Client: The target is a MarR family transcriptional regulator from Eubacterium, possibly just one domain of it: MENRRIIRDMHCVSNKLSRQLDNLLSTQGITHMQFAILSFITRSTNDGKDVFQKNLEISFDIRPSSVSSILSLMEEKKLIKRVSVKNDARLRKIILTKEGSKKYDDVHAKVIMFENKIKSLFSDDEIKVFFNVLDKLYDYTEE

The starting binder is a nanobody, with both chains numbered sequentially: DVQLVESGGGLVQPGGSLRLSCAASESTFSSYTMAWYRQGPGEQRELVAVIGRHGSAGYADSVKGRFTISRDNAKNMVYLLMSNLRPEDTAVYYCNRLYFDPWGQGTQVTVSS

A model of the two together, with the target as the first chain:
Amino acid sequence: MENRRIIRDMHCVSNKLSRQLDNLLSTQGITHMQFAILSFITRSTNDGKDVFQKNLEISFDIRPSSVSSILSLMEEKKLIKRVSVKNDARLRKIILTKEGSKKYDDVHAKVIMFENKIKSLFSDDEIKVFFNVLDKLYDYTEE
Amino acid sequence: DVQLVESGGGLVQPGGSLRLSCAASESTFSSYTMAWYRQGPGEQRELVAVIGRHGSAGYADSVKGRFTISRDNAKNMVYLLMSNLRPEDTAVYYCNRLYFDPWGQGTQVTVSS
């Protein structure tokens, strides 16, 4: 067996998979972050929770100006809109438009199939071992 | 708790068609992405098709062009129209919300010459 290096090989595979996902998303006209925001809003709405810009800043650990820029582009694409909150006109919650909700569903179906192709490379036992290994690495990095 | 009941399976000749149905007991069914899975003899369960809340569908490569997933949210139903069936499509077919719910009993599809 050649000498395998855990950090380098994981980084290489992660980059290649991320590129394939980014290519998929670009064919759908959205970026990875835009898709992540659509997903966040969808999950929050299903839970009956309002979404504000601060929620995105915290959840994605990104600067307010970066979130604001991303939201402005998504609003221009008619994927989201900002609406006033009852009793506080200065607070604006972020909701999906009908177009945004449909866009999310279209893209999400393709992402599910992309993930499923990857999972199909492995047996159930291999998947269990894979995630057990990842859990050990996660625990190691959590000092 | 959501109860899912699969039906419509049977014995069919190669090249034939079947329409599977999945009935849900809960009216919030329309809020979820739904999926069909299958498990052949001695095989692992595999994802066959998904359908989003607005009807957007995705298919495994093995069935693309032959199977059509659809939903009727008013009736809390999901369907799988299987056309041009092959012996390798022989499996128990399961309907589920994507990612997590108790599995139903499934419905057997047997394609034999």

How does it sit?

Consultant: Every structure and binding effect here is a prediction, with nothing measured. The binder lies along a helical face of the target. In CDR2, Arg53, His54 and Ser56 engage a polar patch formed by the target's Ser101, Lys102, Asp105 and Asp106. Further along, the binder's Val50, Leu47 and Leu98 cover the target's greasier Ala109, Ile112 and Met113, and framework Asp61 forms a salt bridge with target Lys117. This design is our baseline.

Client: How do the binder substitutions Ser56Asn and Ala57Leu affect predicted binding? Ser56 hydrogen-bonds to target Asp106, and Ala57 grazes Ala109.

Consultant: It goes down sharply. The variant has no reliable pose, so I can only infer that the added bulk crowds the helix.

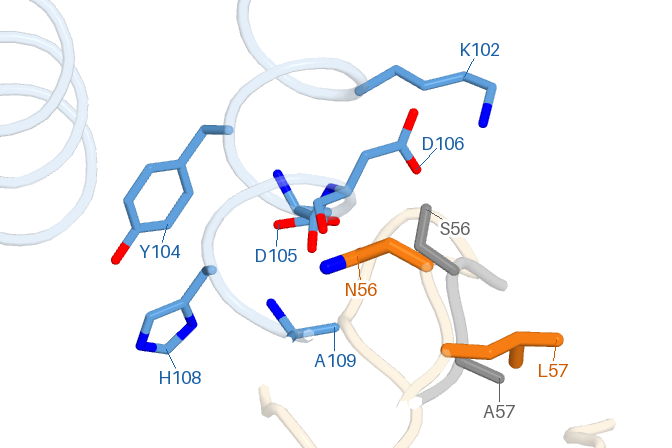
Ser56Asn and Ala57Leu laid onto the baseline pose near Asp105, Asp106 and Ala109, with old side chains gray, new ones orange and target residues blue. Dashes in these pictures mark polar contacts in a single prediction; the text follows the consensus of the predictions, so the two can differ.

Client: Val50 rests on the target's Ala109 and Met113, and Gly52 brushes Asp105. If I introduce Val50Ile and Gly52Lys, does predicted binding go down?

Consultant: Yes, it drops steeply, with no convincing placement. Lysine could in principle pair with Asp105, but there may be too little room for it.

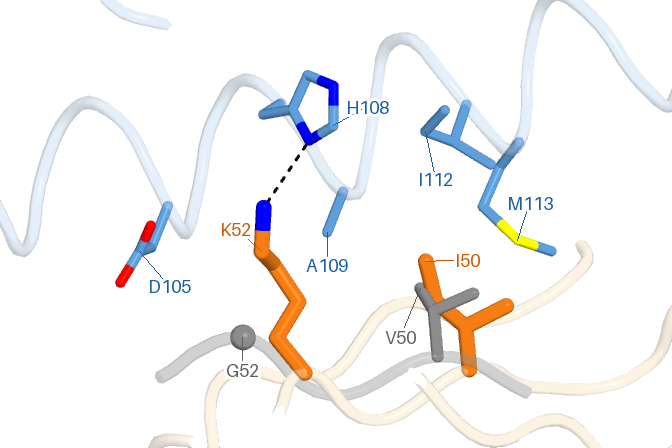
Val50Ile and Gly52Lys near target Asp105, Ala109 and Met113.

Client: Suppose someone swaps in Gly58Phe, Tyr59Phe and Tyr99Phe. Gly58 skims the target's Ala109 and Met113, Tyr59 skims Met113, and CDR3's Tyr99 skims Ile112. Is that an upgrade?

Consultant: No, a large predicted downgrade, and the pose becomes uncertain. I suspect the ring replacing glycine, since the tyrosines lose only a hydroxyl.

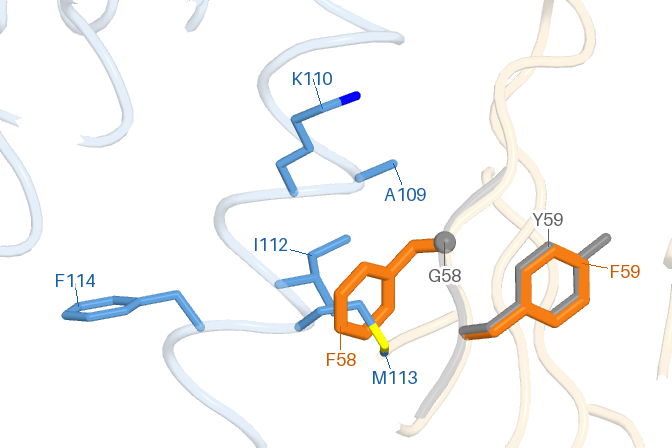
Gly58Phe and Tyr59Phe laid onto the baseline pose near target Ala109 and Met113.

Client: Tell me whether Thr33His with Gly58Leu affects binding. CDR1's Thr33 lightly touches the target's His108 and Ile112, and Gly58 still faces Ala109 and Met113.

Consultant: It seems to: predicted binding weakens greatly, without a dependable pose. Bulk at 58 is again a suspect, though histidine may contribute.

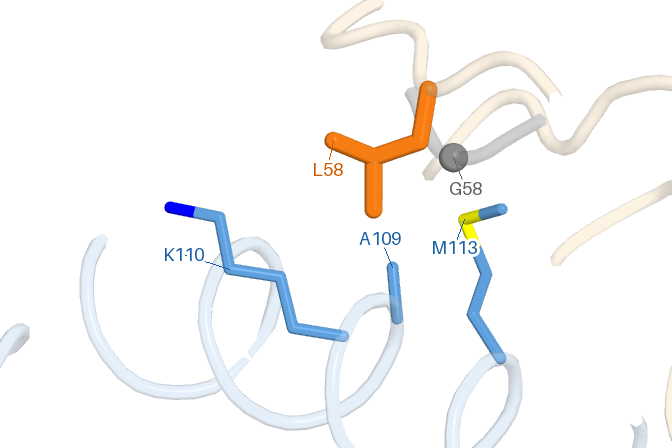
Gly58Leu near target Ala109, Lys110 and Met113.

Client: Assume Ser56Gly, Gly58Ala and Phe100Tyr go in. Ser56 has its bond to target Asp106, Gly58 its faint contacts, and Phe100 no lasting ones. Is binding predicted to drop?

Consultant: No, it's predicted to rise, and all three enter the baseline. Ala58 packs against the target's Ala109 and Lys110, plausibly filling a shallow gap. Gly56 gives up the serine's bond, while Gly55's backbone gains one to Asp105. Arg53 switches a hydrogen bond from Ser101 to Asn46, framework Gln44 loses its packing on Ser123 and Asp124, and Tyr100 makes no stable contact. No single substitution can take the credit.

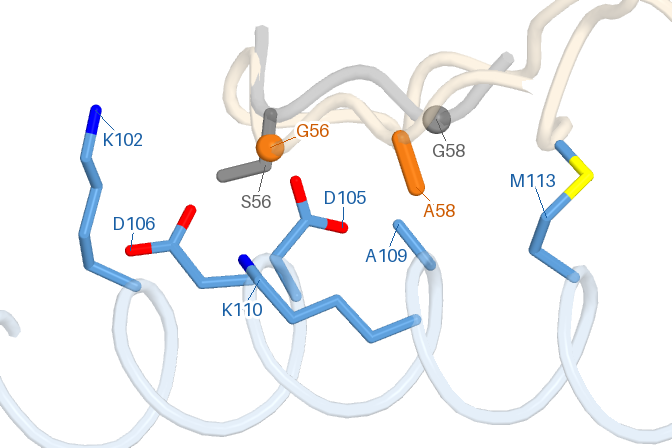
Ser56Gly and Gly58Ala near target Asp105, Asp106, Ala109 and Lys110.

Client: How does predicted binding respond to Gly52Pro and Ala57Asp? Gly52 just reaches target Asp105, and Ala57 just reaches Ala109 and Lys110.

Consultant: It falls a long way. Pro52 packs on Asp105 and Ala109, but Asp57 forms no salt bridge with Lys110. The binder's His54 gains a bond to Asp105, while Arg53 loses its Asn46 bond and its backbone bond to Asp105. Proline may distort the loop.

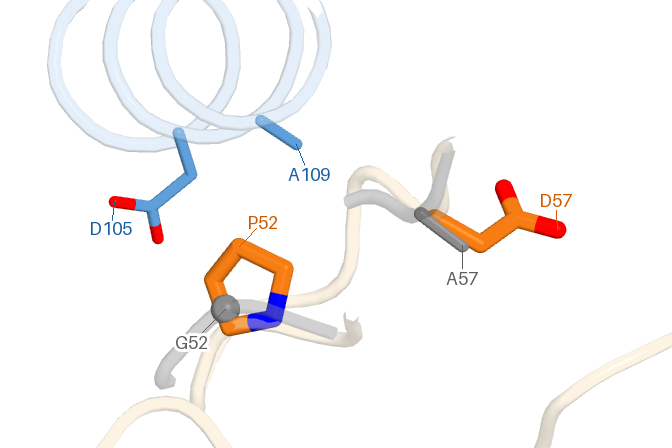
Gly52Pro and Ala57Asp with target Asp105 and Ala109.

Client: Gly55 bonds to target Asp105 through its backbone, and Leu98 sits against Ile112. With Gly55Ala and Leu98Gln, does predicted binding go down?

Consultant: Yes, it drops. Both contacts survive, so they don't explain the loss. Polar glutamine may simply be a poorer partner for isoleucine.

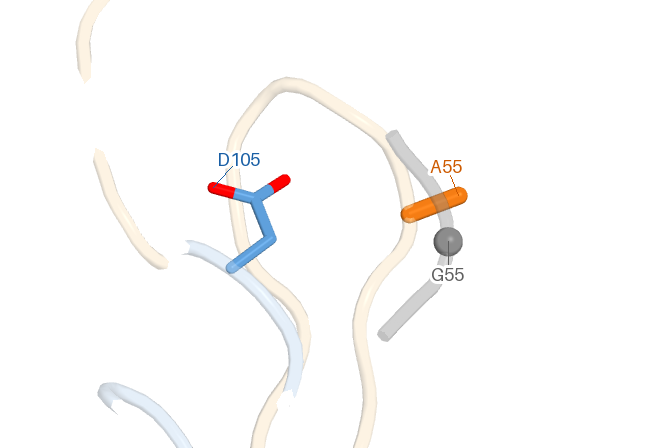
Gly55Ala beside target Asp105.

Client: Would Gly55Glu and Tyr99Ser be an upgrade? Gly55 has that same backbone bond, and Tyr99 brushes the target's Ile112, Glu115 and Lys119.

Consultant: No, more of a wash in the predictions, so the baseline stays. Glu55 keeps the bond, and Ser99 has no consistent contact. Apparently 55 can carry a side chain, and Tyr99 adds little.

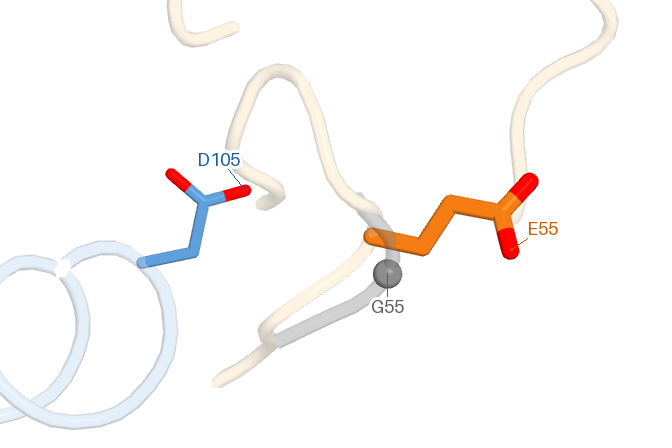
Gly55Glu beside target Asp105.

Client: Tell me whether Gly56Ser with Tyr59Leu matters. Gly56 grazes the target's Asp105, Asp106 and Ala109, and Tyr59 grazes Met113.

Consultant: It doesn't appear to: predicted binding is similar, and neither is kept. Ser56 hydrogen-bonds to Lys102 and Asp106, Leu59 still grazes Met113, and Gln44 regains Ser123. But Gly55's bond to Asp105 and Ala58's packing on Lys110 disappear, so gains and losses may cancel.

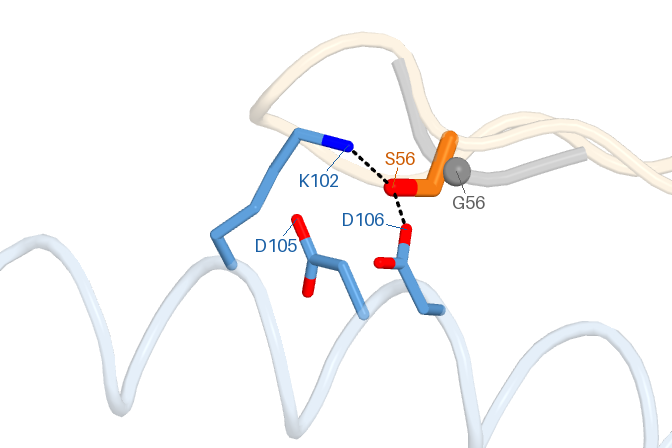
Gly56Ser with target Lys102, Asp105 and Asp106.

Client: Assume Gly52Ala and His54Leu are introduced. Gly52 skims target Asp105, while His54 packs on Ser101 and Asp105 and bonds to the latter through its backbone. Is a drop predicted?

Consultant: No, a rise, and both join the baseline. Ala52 packs on Asp105. Leu54 keeps histidine's contacts and adds packing and a backbone bond to Lys102. Even a charged patch offers carbon to pack against, such as lysine's long stem, which may suit leucine.

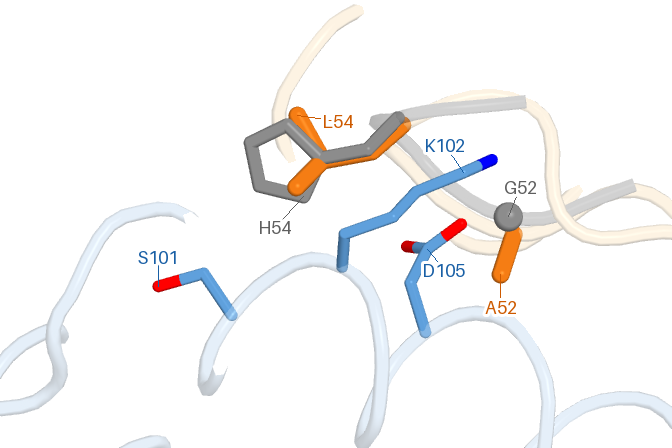
His54Leu and Gly52Ala with target Ser101, Lys102 and Asp105.

Client: What happens to predicted binding with Arg53Lys and Ala57Thr? Arg53 now holds target Asp105 by its backbone, and Ala57 lightly touches Ala109 and Lys110.

Consultant: It is essentially unaffected, and the baseline stands. Lys53 keeps the bond, which needs no particular side chain. Thr57 adds a backbone bond to Lys110, perhaps offset by Val50 leaving Met113.

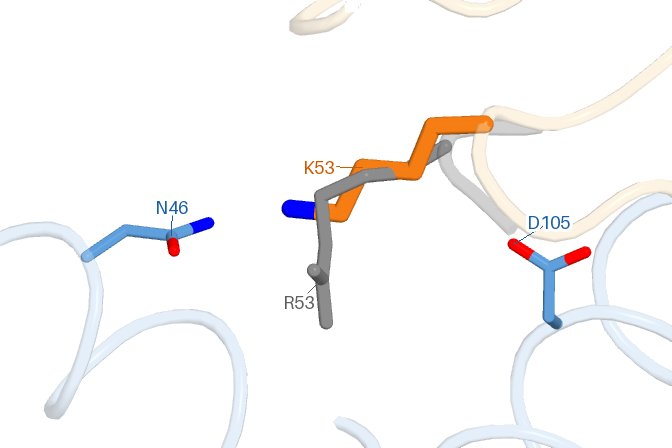
Arg53Lys near target Asn46 and Asp105.

Client: Gly55 and Gly56 both now make backbone bonds to target Asp105. If I introduce Gly55Pro and Gly56Ser, does predicted binding go down?

Consultant: Yes, heavily. Ser56 bonds to Lys102, Asp105 and Asp106, but Pro55 loses its bond. Proline has no backbone NH to donate and is the likelier cause, since Ser56 is tolerated alongside Leu59.

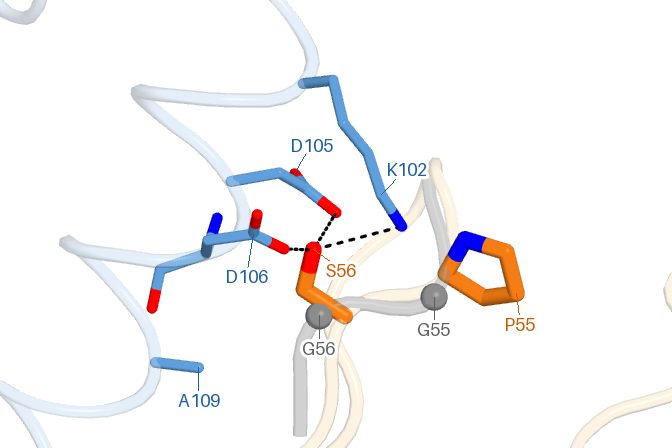
Gly55Pro and Gly56Ser with target Lys102, Asp105 and Asp106.

Client: Suppose we swap in Leu54Ala and Tyr99Ile. Leu54 covers the target's Ser101, Lys102 and Asp105, while Tyr99 brushes Ile112, Glu115 and Lys119. An upgrade?

Consultant: No, a severe predicted downgrade, leaving no trustworthy pose. Since serine is tolerated at 99, losing leucine's packing seems the likelier cause.

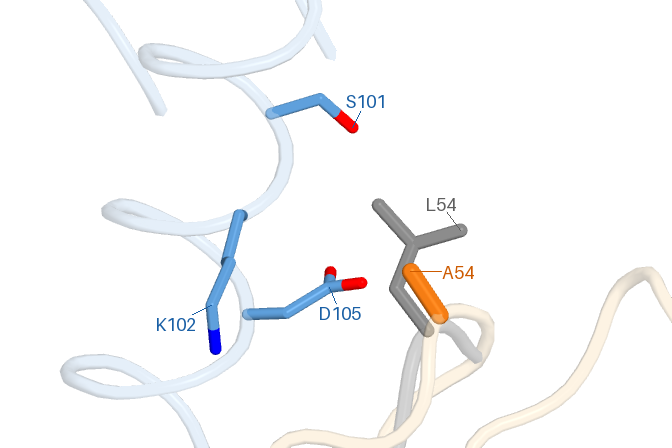
Leu54Ala near target Ser101, Lys102 and Asp105.

Client: Tell me whether Thr33Ile with Arg53Lys affects binding. Thr33 grazes the target's His108 and Ile112, and Arg53 has its backbone bond to Asp105.

Consultant: It seems to: predicted binding improves, and both enter the baseline. Lys53 keeps the bond, and Ile33 packs against Ile112. That hydrophobic pairing is the probable gain, though it isn't tested alone.

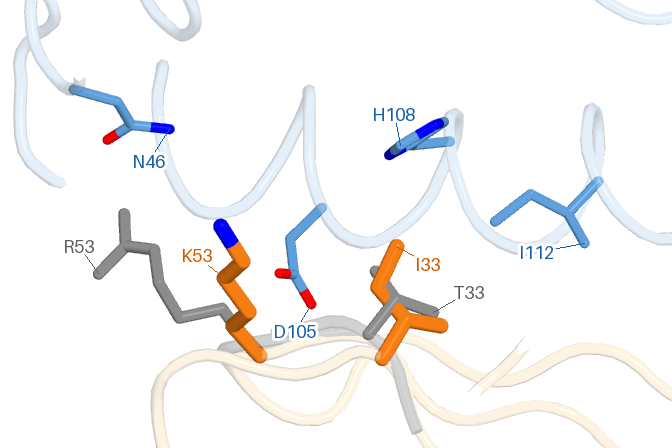
Thr33Ile and Arg53Lys near target Asp105, His108 and Ile112.

Client: Assume Gly55Asp, Gly56Trp and Leu98Ile, replacing both glycines bonded to target Asp105 and the leucine on Ile112. Is binding predicted to drop?

Consultant: Yes, drastically, with no credible pose. Tryptophan may not fit so close to the helix, though the other substitutions could share the blame.

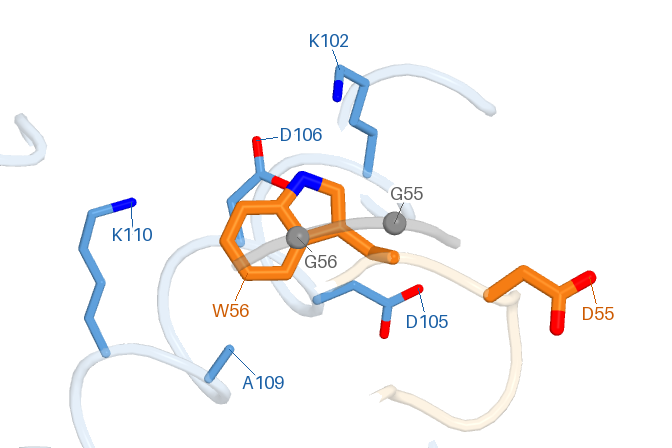
Gly55Asp and Gly56Trp near target Lys102, Asp105 and Asp106.

Client: How is predicted binding affected by Ile33Ser and Tyr59Asn? Ile33 packs on target Ile112, and Tyr59 skims Met113.

Consultant: It goes down, and the baseline stays. Ser33 hardly reaches Ile112, while Asn59 still skims Met113. That fits a preference for hydrophobic packing at 33.

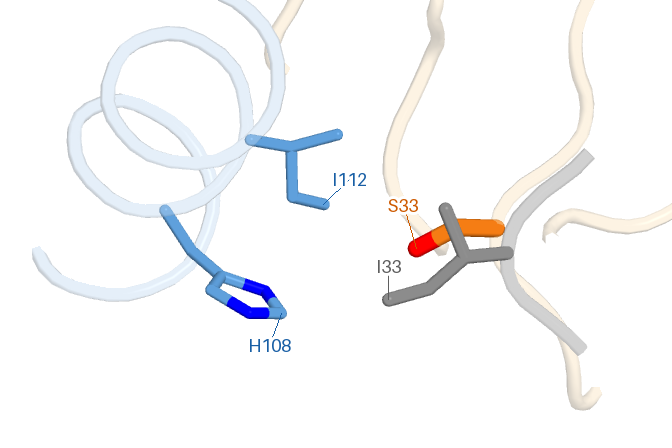
Ile33Ser near target His108 and Ile112.

Client: Which design is best overall?

Consultant: The one carrying Thr33Ile, Gly52Ala, Arg53Lys, His54Leu, Ser56Gly, Gly58Ala and Phe100Tyr. It is predicted to bind far better than the start, with a confidently modelled interface: DVQLVESGGGLVQPGGSLRLSCAASESTFSSYIMAWYRQGPGEQRELVAVIAKLGGAAYADSVKGRFTISRDNAKNMVYLLMSNLRPEDTAVYYCNRLYYDPWGQGTQVTVSS

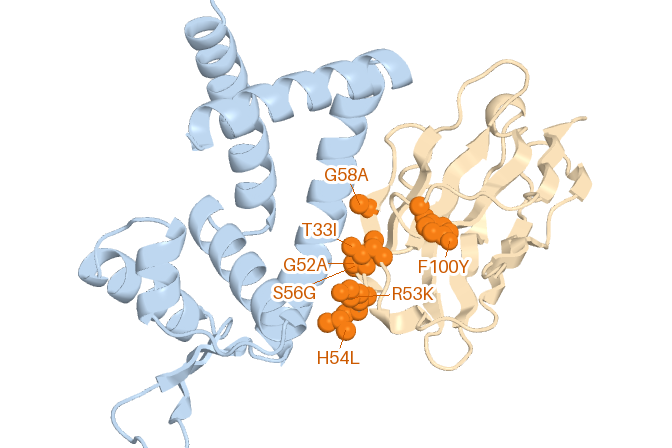
The final complex, with the target pale blue, the binder pale orange and side chains changed from the start as orange spheres.

Client: What does this target want from a binder?

Consultant: The predictions favor a close-fitting CDR2, with the backbone of binder residues 53 to 56 hydrogen-bonding to target Asp105 and leucine at 54 covering Ser101 and Lys102. They favor small residues nearby: alanine at 52 and 58, glycine or serine at 56. Hydrophobic Ile33, Val50 and Leu98 surround the target's Ile112, while Leu47 rests on Met113 and Asn116, and Asp61 pairs with Lys117.

Although these substitutions come in combinations, the pattern argues against bulk at 52, 56 or 58, proline at 52 or 55, shrinking Leu54, and polar replacements for Ile33 or Leu98.